# Mutating a minibinder against an ASCH domain-containing protein

The site on this ASCH domain-containing protein posed a problem of mixed chemistry. Leucines, prolines and aromatic rings lay among charged side chains and backbone polar groups, spread over several helices and loops. A binder had to fit that uneven surface while paying for any water it displaced from the polar parts.

Target sequence: MKAITLKDSPDPWATLIEYGIKTIETRTWSTKYRGDLLICASKSSKTPNAGKAVCVVEVYDCRPMTPADENAARCDIYPNAFSWRLRNLRWLSEKFSVTGQLSIYEVEIPEGIRIYRPGFKELLDHPDYL

Starting minibinder, 81 residues: DKLKKKALAKLAKQISNKKEAFKRKLERAYEEGSKAAIKEFTDFLRKFFAFLFKSEELVKAGDYAALLANADDSDSDDDNQ

All structures here were predicted by computer, and each outcome came from scoring the modelled interface, with nothing measured.

The starting design met the target with its first two helices. Helix 1 lay against target Y19, I21 and the stretch from F120 to L130. Helix 2 ran from target R74 and I21, across L16, T15 and P12, to Y129 and the loop at K46. Each mutant was made from the current lead, the best design at that point, and compared with it.

1. Y30R, in helix 1, was predicted to impair binding. The binder's tyrosine had hydrogen-bonded to the backbone of target Y19 while resting against I21, F120, L123 and L124. Arginine kept the hydrogen bond but lost the packing, and contacts also shifted around target Y129 and L130. The bond alone apparently could not make up for a ring in these nonpolar surroundings.

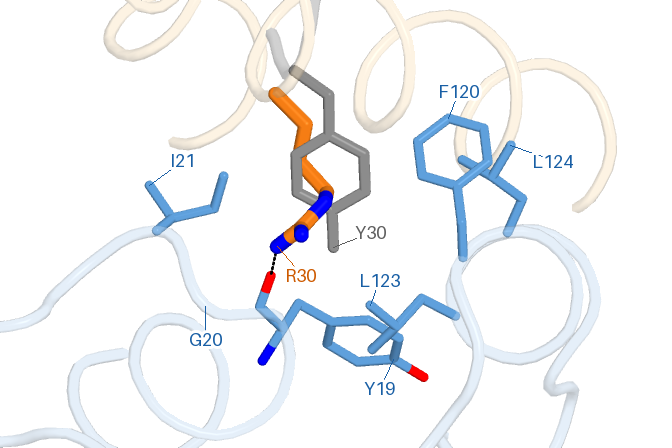
Y30R near target Y19, I21, F120, L123 and L124, with the old side chain gray, the new one orange and target residues blue. The close-ups each come from a single predicted structure, whose polar contacts are dashed; the description keeps to bonds found in a majority of the models.

2. E27D in helix 1 with L45A in helix 2 came out far behind in the prediction, with no reliable placement of the binder. E27 had leaned on target L124, and L45 had covered target P12 and T15. Both mutations shortened a contacting side chain. Losing leucine's bulk in the middle of helix 2 seemed the likelier cause, although the pair could not be separated.

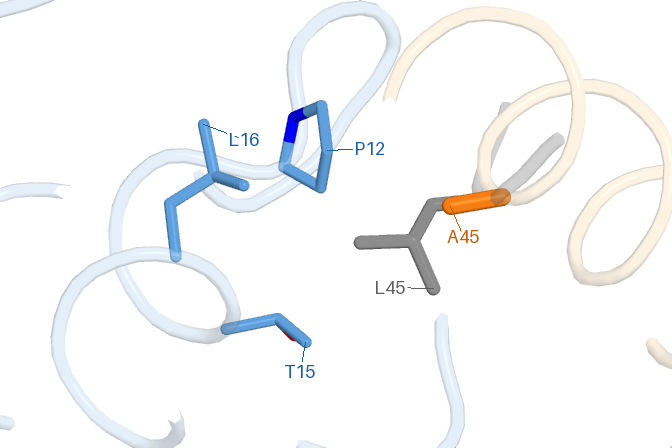
L45A beside target P12, T15 and L16, with the mutant laid onto the earlier design's pose.

3. L45K with R46M, neighbors in helix 2, was far inferior by the score, and the binding mode became uncertain. Lysine put a charge where leucine had met target P12 and T15, while methionine removed the charge that had formed a salt bridge with target D11. Either mismatch could have been costly.

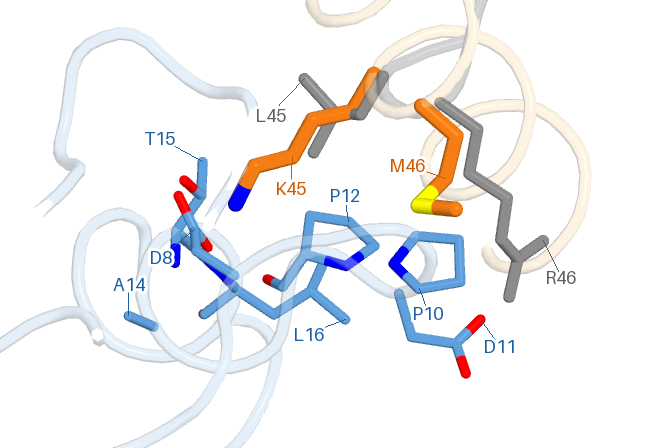
L45K and R46M near target D11, P12 and T15, superposed on the earlier design's pose.

4. I38W with F53D, toward opposite ends of helix 2, was predicted to impair binding severely. I38 had fitted against target I21 and R74, and F53 against target K46, but the mutant gave no dependable complex. Tryptophan may have been too bulky, or aspartate too short and polar to replace a ring. The possibility of pairing aspartate with target K46 did not rescue the combination.

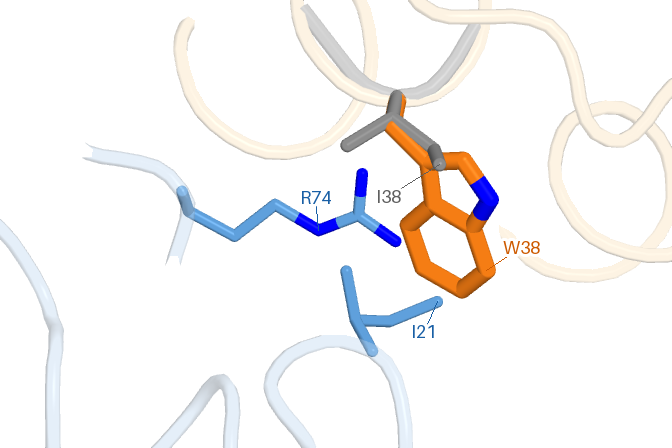
I38W beside target I21 and R74, overlaid on the earlier design's pose.

5. F22L in helix 1 with F49Q in helix 2 fell far behind in the prediction. F22 had lain against target Y19 and P127, whereas leucine only grazed Y19. F49 had nestled among target P12, T15, T47, P48 and Y129. Glutamine stayed against T47 and hydrogen-bonded to target D8 and T15, but gave up the rest of that packing, and other helix 2 contacts rearranged. The new hydrogen bonds seemed poor compensation for losing both rings.

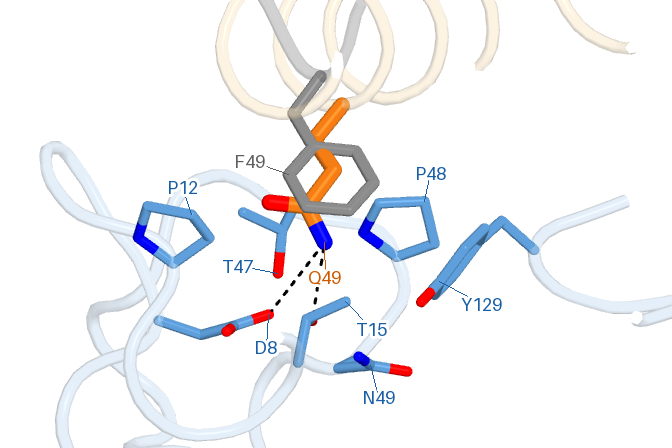
F49Q among target D8, P12, T15, T47, P48 and Y129.

6. I38E, in helix 2, was much inferior by the score. Isoleucine had contacted target I21 and R74, and with glutamate the binder could no longer be placed with confidence. An acid might have been expected to suit the arginine, but the cost of stripping water from a carboxylate beside target I21 probably outweighed any attraction.

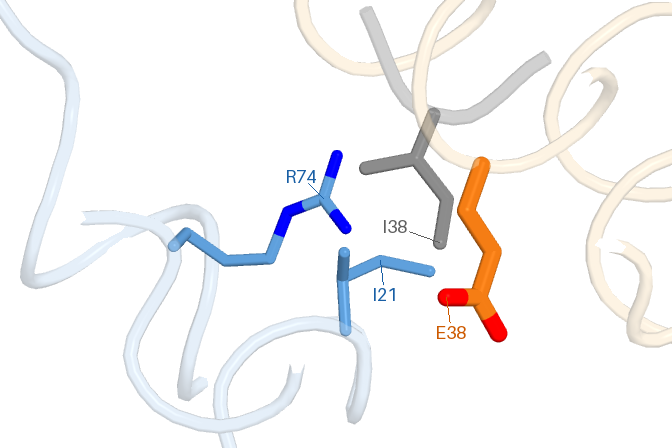
I38E next to target I21 and R74.

7. E27Q with L45S was predicted to impair binding greatly, and no trustworthy pose remained. Glutamine preserved the length of the side chain that had reached target L124, whereas serine was a small, polar substitute for the leucine over target P12 and T15. Suspicion again fell on binder position 45, though it had never been changed alone.

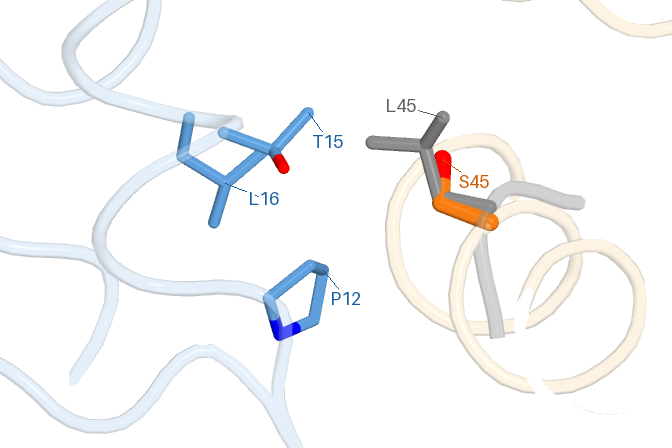
L45S facing target P12, T15 and L16.

8. K23W in helix 1 with F53E in helix 2 came out far behind the current lead in the prediction. K23 had touched target L124 and F53 had touched target K46, but the mutant's placement was too uncertain to read new contacts. An acid at binder position 53 had again accompanied a large loss, although the bulky tryptophan could equally have been responsible.

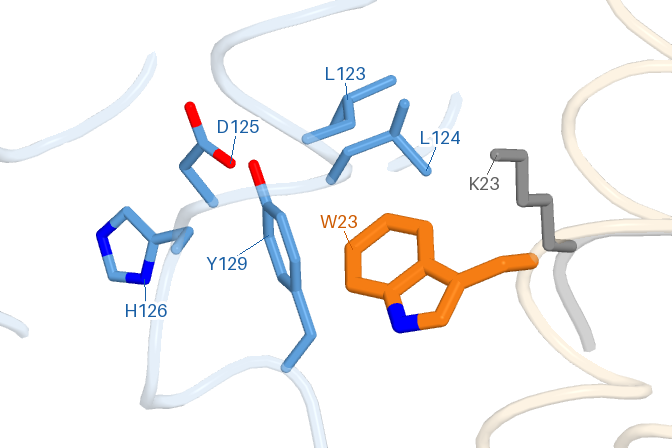
K23W near target L123, L124, D125, H126 and Y129.

9. S34T, in the loop between helices 1 and 2, left the score essentially unchanged and was not kept. Neither serine nor threonine held a steady contact with the target, so the added methyl group had little to act on. Binder Y30 lost its contact with target I21 at no evident cost.

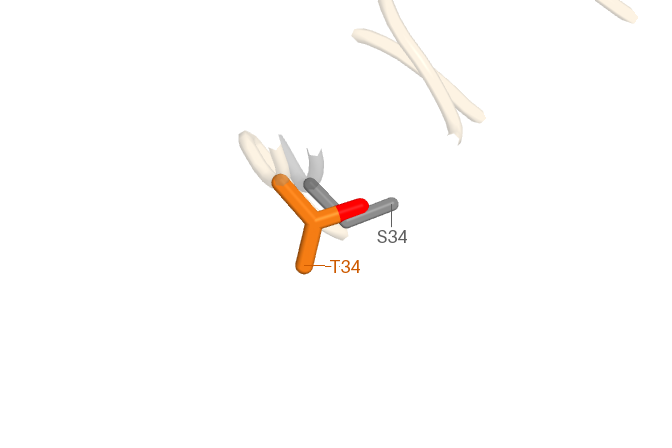
S34T in the binder, with no target residue close enough to be drawn.

10. F53H, in helix 2, was predicted to improve binding, and this mutant became the current lead. Histidine lay against target K46 as phenylalanine had, so the contacts did not explain the gain. A smaller, more polar ring may have kept a flat face against the lysine's hydrocarbon chain while better suiting its charged tip.

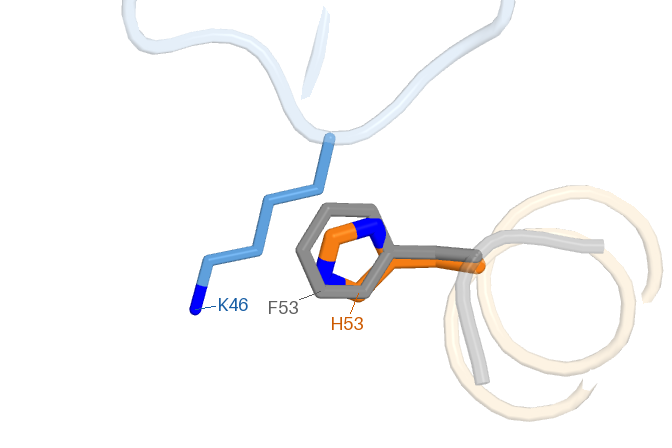
F53H alongside target K46.

11. Y30A in helix 1 with F41L in helix 2 was far inferior by the score to the current lead, which now carried H53. Alanine retained only the contact with target F120, losing the hydrogen bond to the Y19 backbone and the packing against I21, L123 and L124. Leucine at binder position 41 still reached target I21 but no longer L16. Together the mutations thinned the cover over one hydrophobic patch, which plausibly accounted for the large drop.

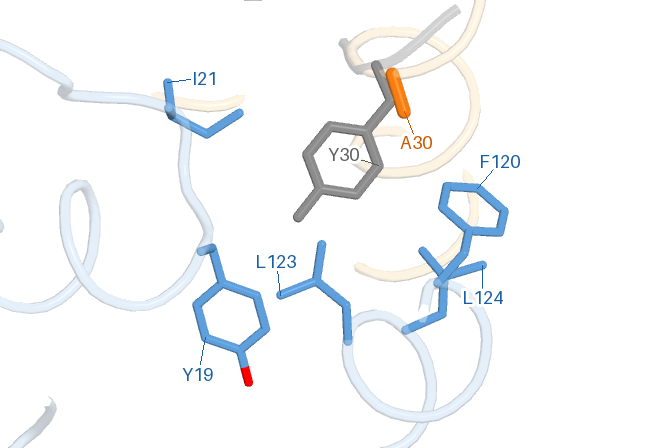
Y30A opposite target Y19, I21, F120, L123 and L124.

12. I15F with Y30I, both in helix 1, came out behind in the prediction. Binder I15 had only brushed target L130 in the current lead, and phenylalanine found no lasting contact. Isoleucine at position 30 touched target F120 but lost tyrosine's other packing and its hydrogen bond. That was the larger structural change, suggesting that hydrophobicity without tyrosine's reach and hydroxyl was insufficient.

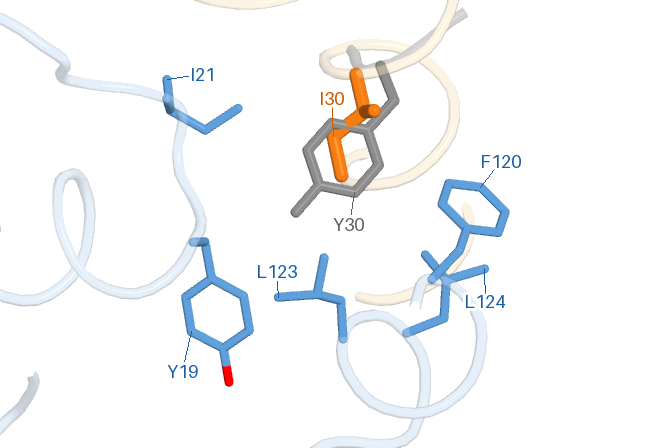
Y30I with target Y19, I21, F120, L123 and L124.

13. K35A, near the start of helix 2, came out about level in the prediction, and lysine was retained. It had rested against target N71, while alanine made only a glancing contact with target R74. The lysine's contact at this edge of the site therefore appeared to contribute little.

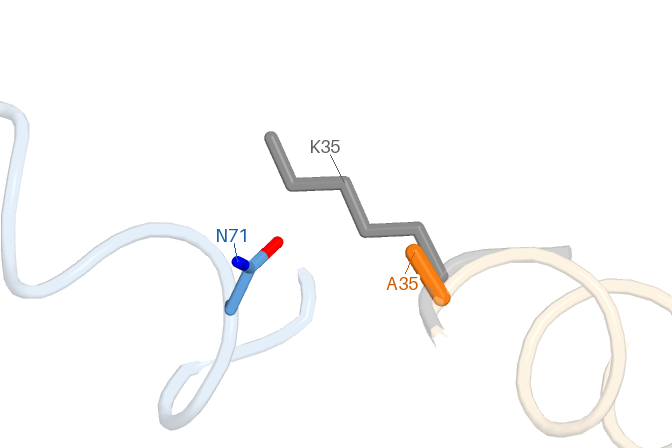
K35A close to target N71.

14. H53V in helix 2 with N70L in helix 3 was inferior by the score. Valine kept the contact with target K46 and added T47, but binder F49 lost its contact with target Y129. Binder position 70 had no steady hold on the target with either residue. A branched side chain at 53 may have disturbed the seating of nearby F49, though an indirect effect of N70L could not be excluded.

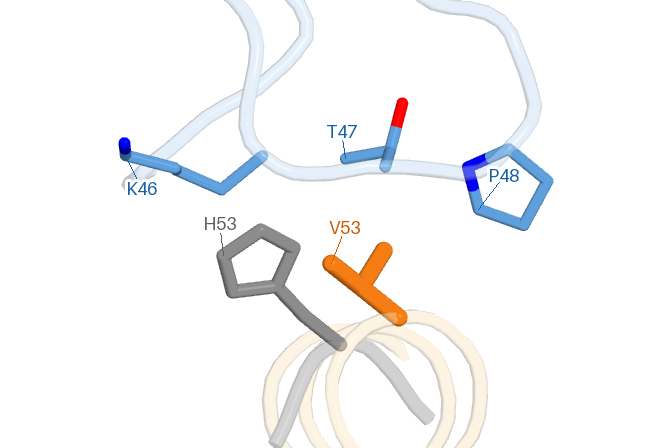
H53V beside target K46, T47 and P48.

15. F22M, in helix 1, was predicted to impair binding. In the current lead the phenylalanine sat against target Y19 and H126, whereas methionine only skimmed those residues and P127. Since both side chains were nonpolar, this single mutation pointed to shape: a broad, rigid ring probably matched the target's rings better than a flexible chain did.

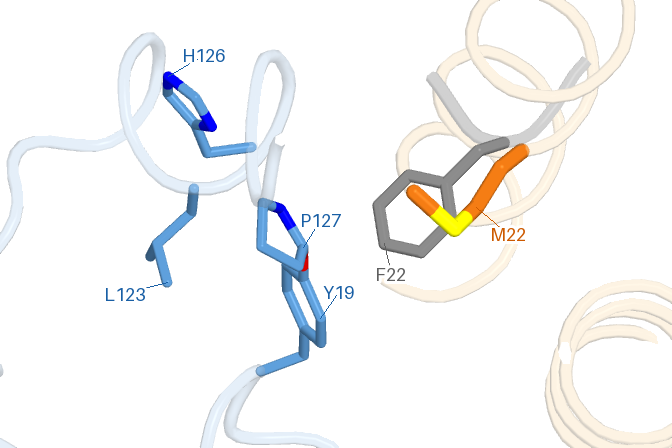
F22M near target Y19, L123, H126 and P127.

16. E27Q in helix 1 with I38K in helix 2 came out ahead in the prediction, and both joined H53 in the current lead. Glutamine kept the contact with target L124. Lysine preserved the packing against target I21 and R74, reached N71, and hydrogen-bonded to the I21 backbone. The backbone of binder G33 also gained a hydrogen bond to target N71, and binder T42 met target L16. Despite the nearby arginine, lysine apparently suited this spot by combining a slender hydrocarbon stem with a hydrogen-bond donor, which glutamate had lacked. The share of the gain due to E27Q remained unknown.

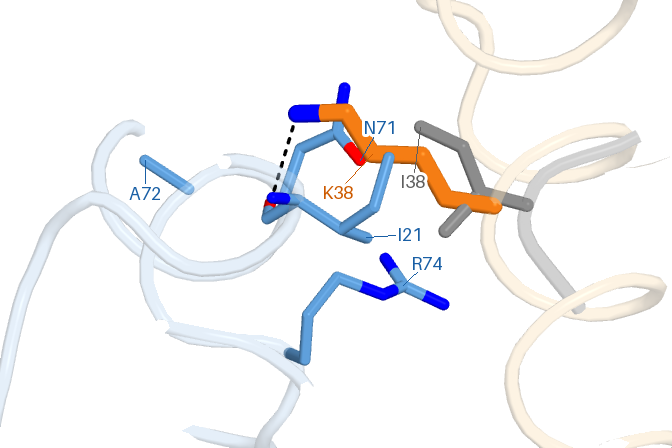
I38K among target I21, N71, A72 and R74.

17. F49L with H53R, both in helix 2, was greatly inferior by the score, and the prediction gave no convincing arrangement of the complex. Leucine removed the ring that had spanned target P12, T15, T47, P48 and Y129. Arginine brought a positive charge to the position where histidine had met target K46. Lost packing, repulsion or both could have explained the result.

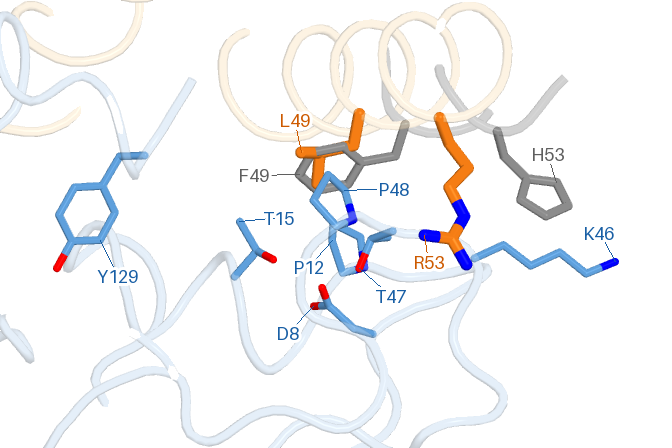
F49L and H53R near target P12, T15, K46, T47, P48 and Y129.

18. I15V with K19L, both in helix 1, was predicted to impair binding sharply, leaving the binder's position unresolved. Binder I15 had contacted target L130, and binder K19 had only just reached target P127 and Y129. Such modest contacts did not explain so large a loss.

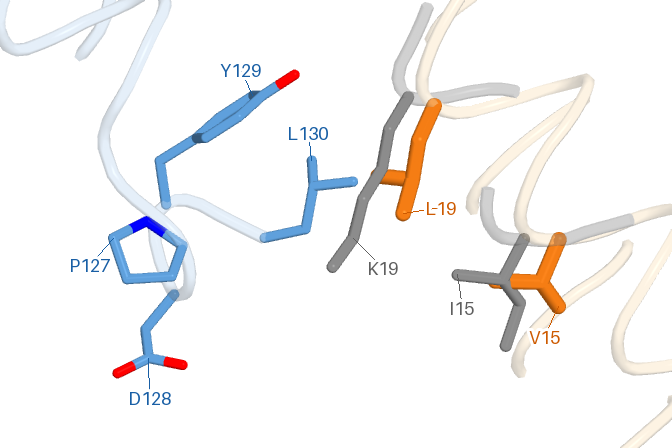
K19L and I15V beside target P127, D128, Y129 and L130.

19. F48L, in helix 2, made no appreciable difference to the score and was not carried forward. Leucine gave up phenylalanine's contact with target Y129, while binder L52 picked up one with target L130. That gain may have offset the loss, or the ring may have mattered little because binder F49 and L52 also covered target Y129.

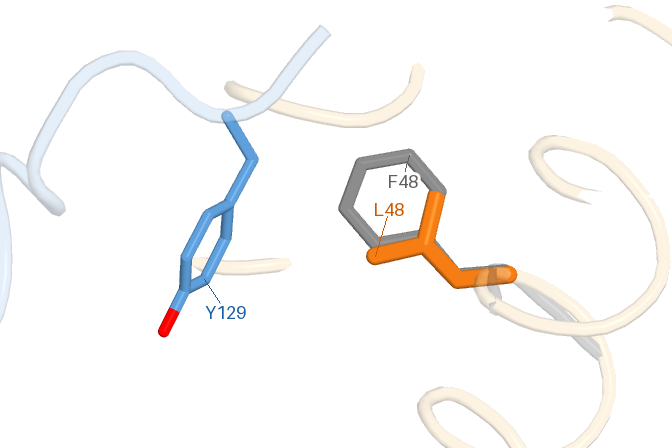
F48L next to target Y129.

The best design overall was mutant 16, which carried E27Q, I38K and F53H. It was far superior to the starting design by the score, and its interface was predicted with confidence.

Final sequence: DKLKKKALAKLAKQISNKKEAFKRKLQRAYEEGSKAAKKEFTDFLRKFFAFLHKSEELVKAGDYAALLANADDSDSDDDNQ

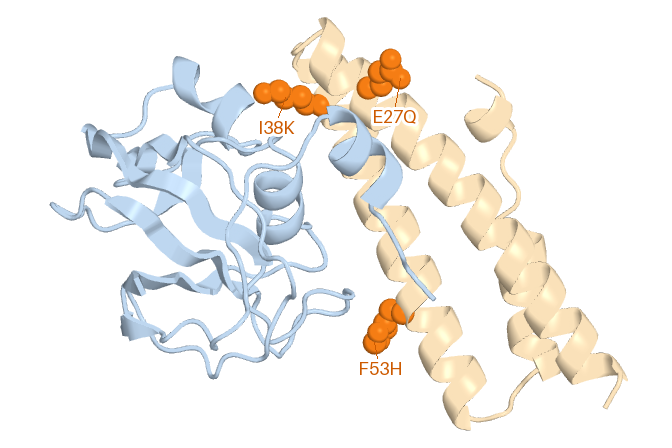
The whole final complex, with the target pale blue, the binder pale orange and the side chains changed by E27Q, I38K and F53H shown as orange spheres.

For this target, the predictions favored a continuous aromatic and aliphatic face across two helices. On helix 1, the clearest preferences were a ring at position 22, against target Y19 and P127, and tyrosine at 30, which joined a hydrogen bond to the target Y19 backbone with packing against I21 and F120. Replacements that kept only part of tyrosine's role fell behind. On helix 2, the favored designs kept F41 over target L16 and I21, L45 over target P12 and T15, and F49 between target P12, P48 and Y129, although the evidence for these came from paired mutations. The same caution applied to the salt bridge from binder R46 to target D11. Binder L26, T42 and L52 also contributed packing but were never varied.

Toward the edges, the predictions favored polar side chains that could still pack: histidine at 53 against target K46, and lysine at 38 reaching the target I21 backbone, together with glutamine at 27 against target L124. Binder positions 34, 35 and 48 tolerated the substitutions tried. The predictions argued against glutamate at 38 and against giving up the rings at 22 and 30. From paired mutations, and so less firmly, they also disfavored small or charged residues at 45, loss of the rings at 41 and 49, an acid or arginine at 53, tryptophan at 23 or 38, and I15V combined with K19L.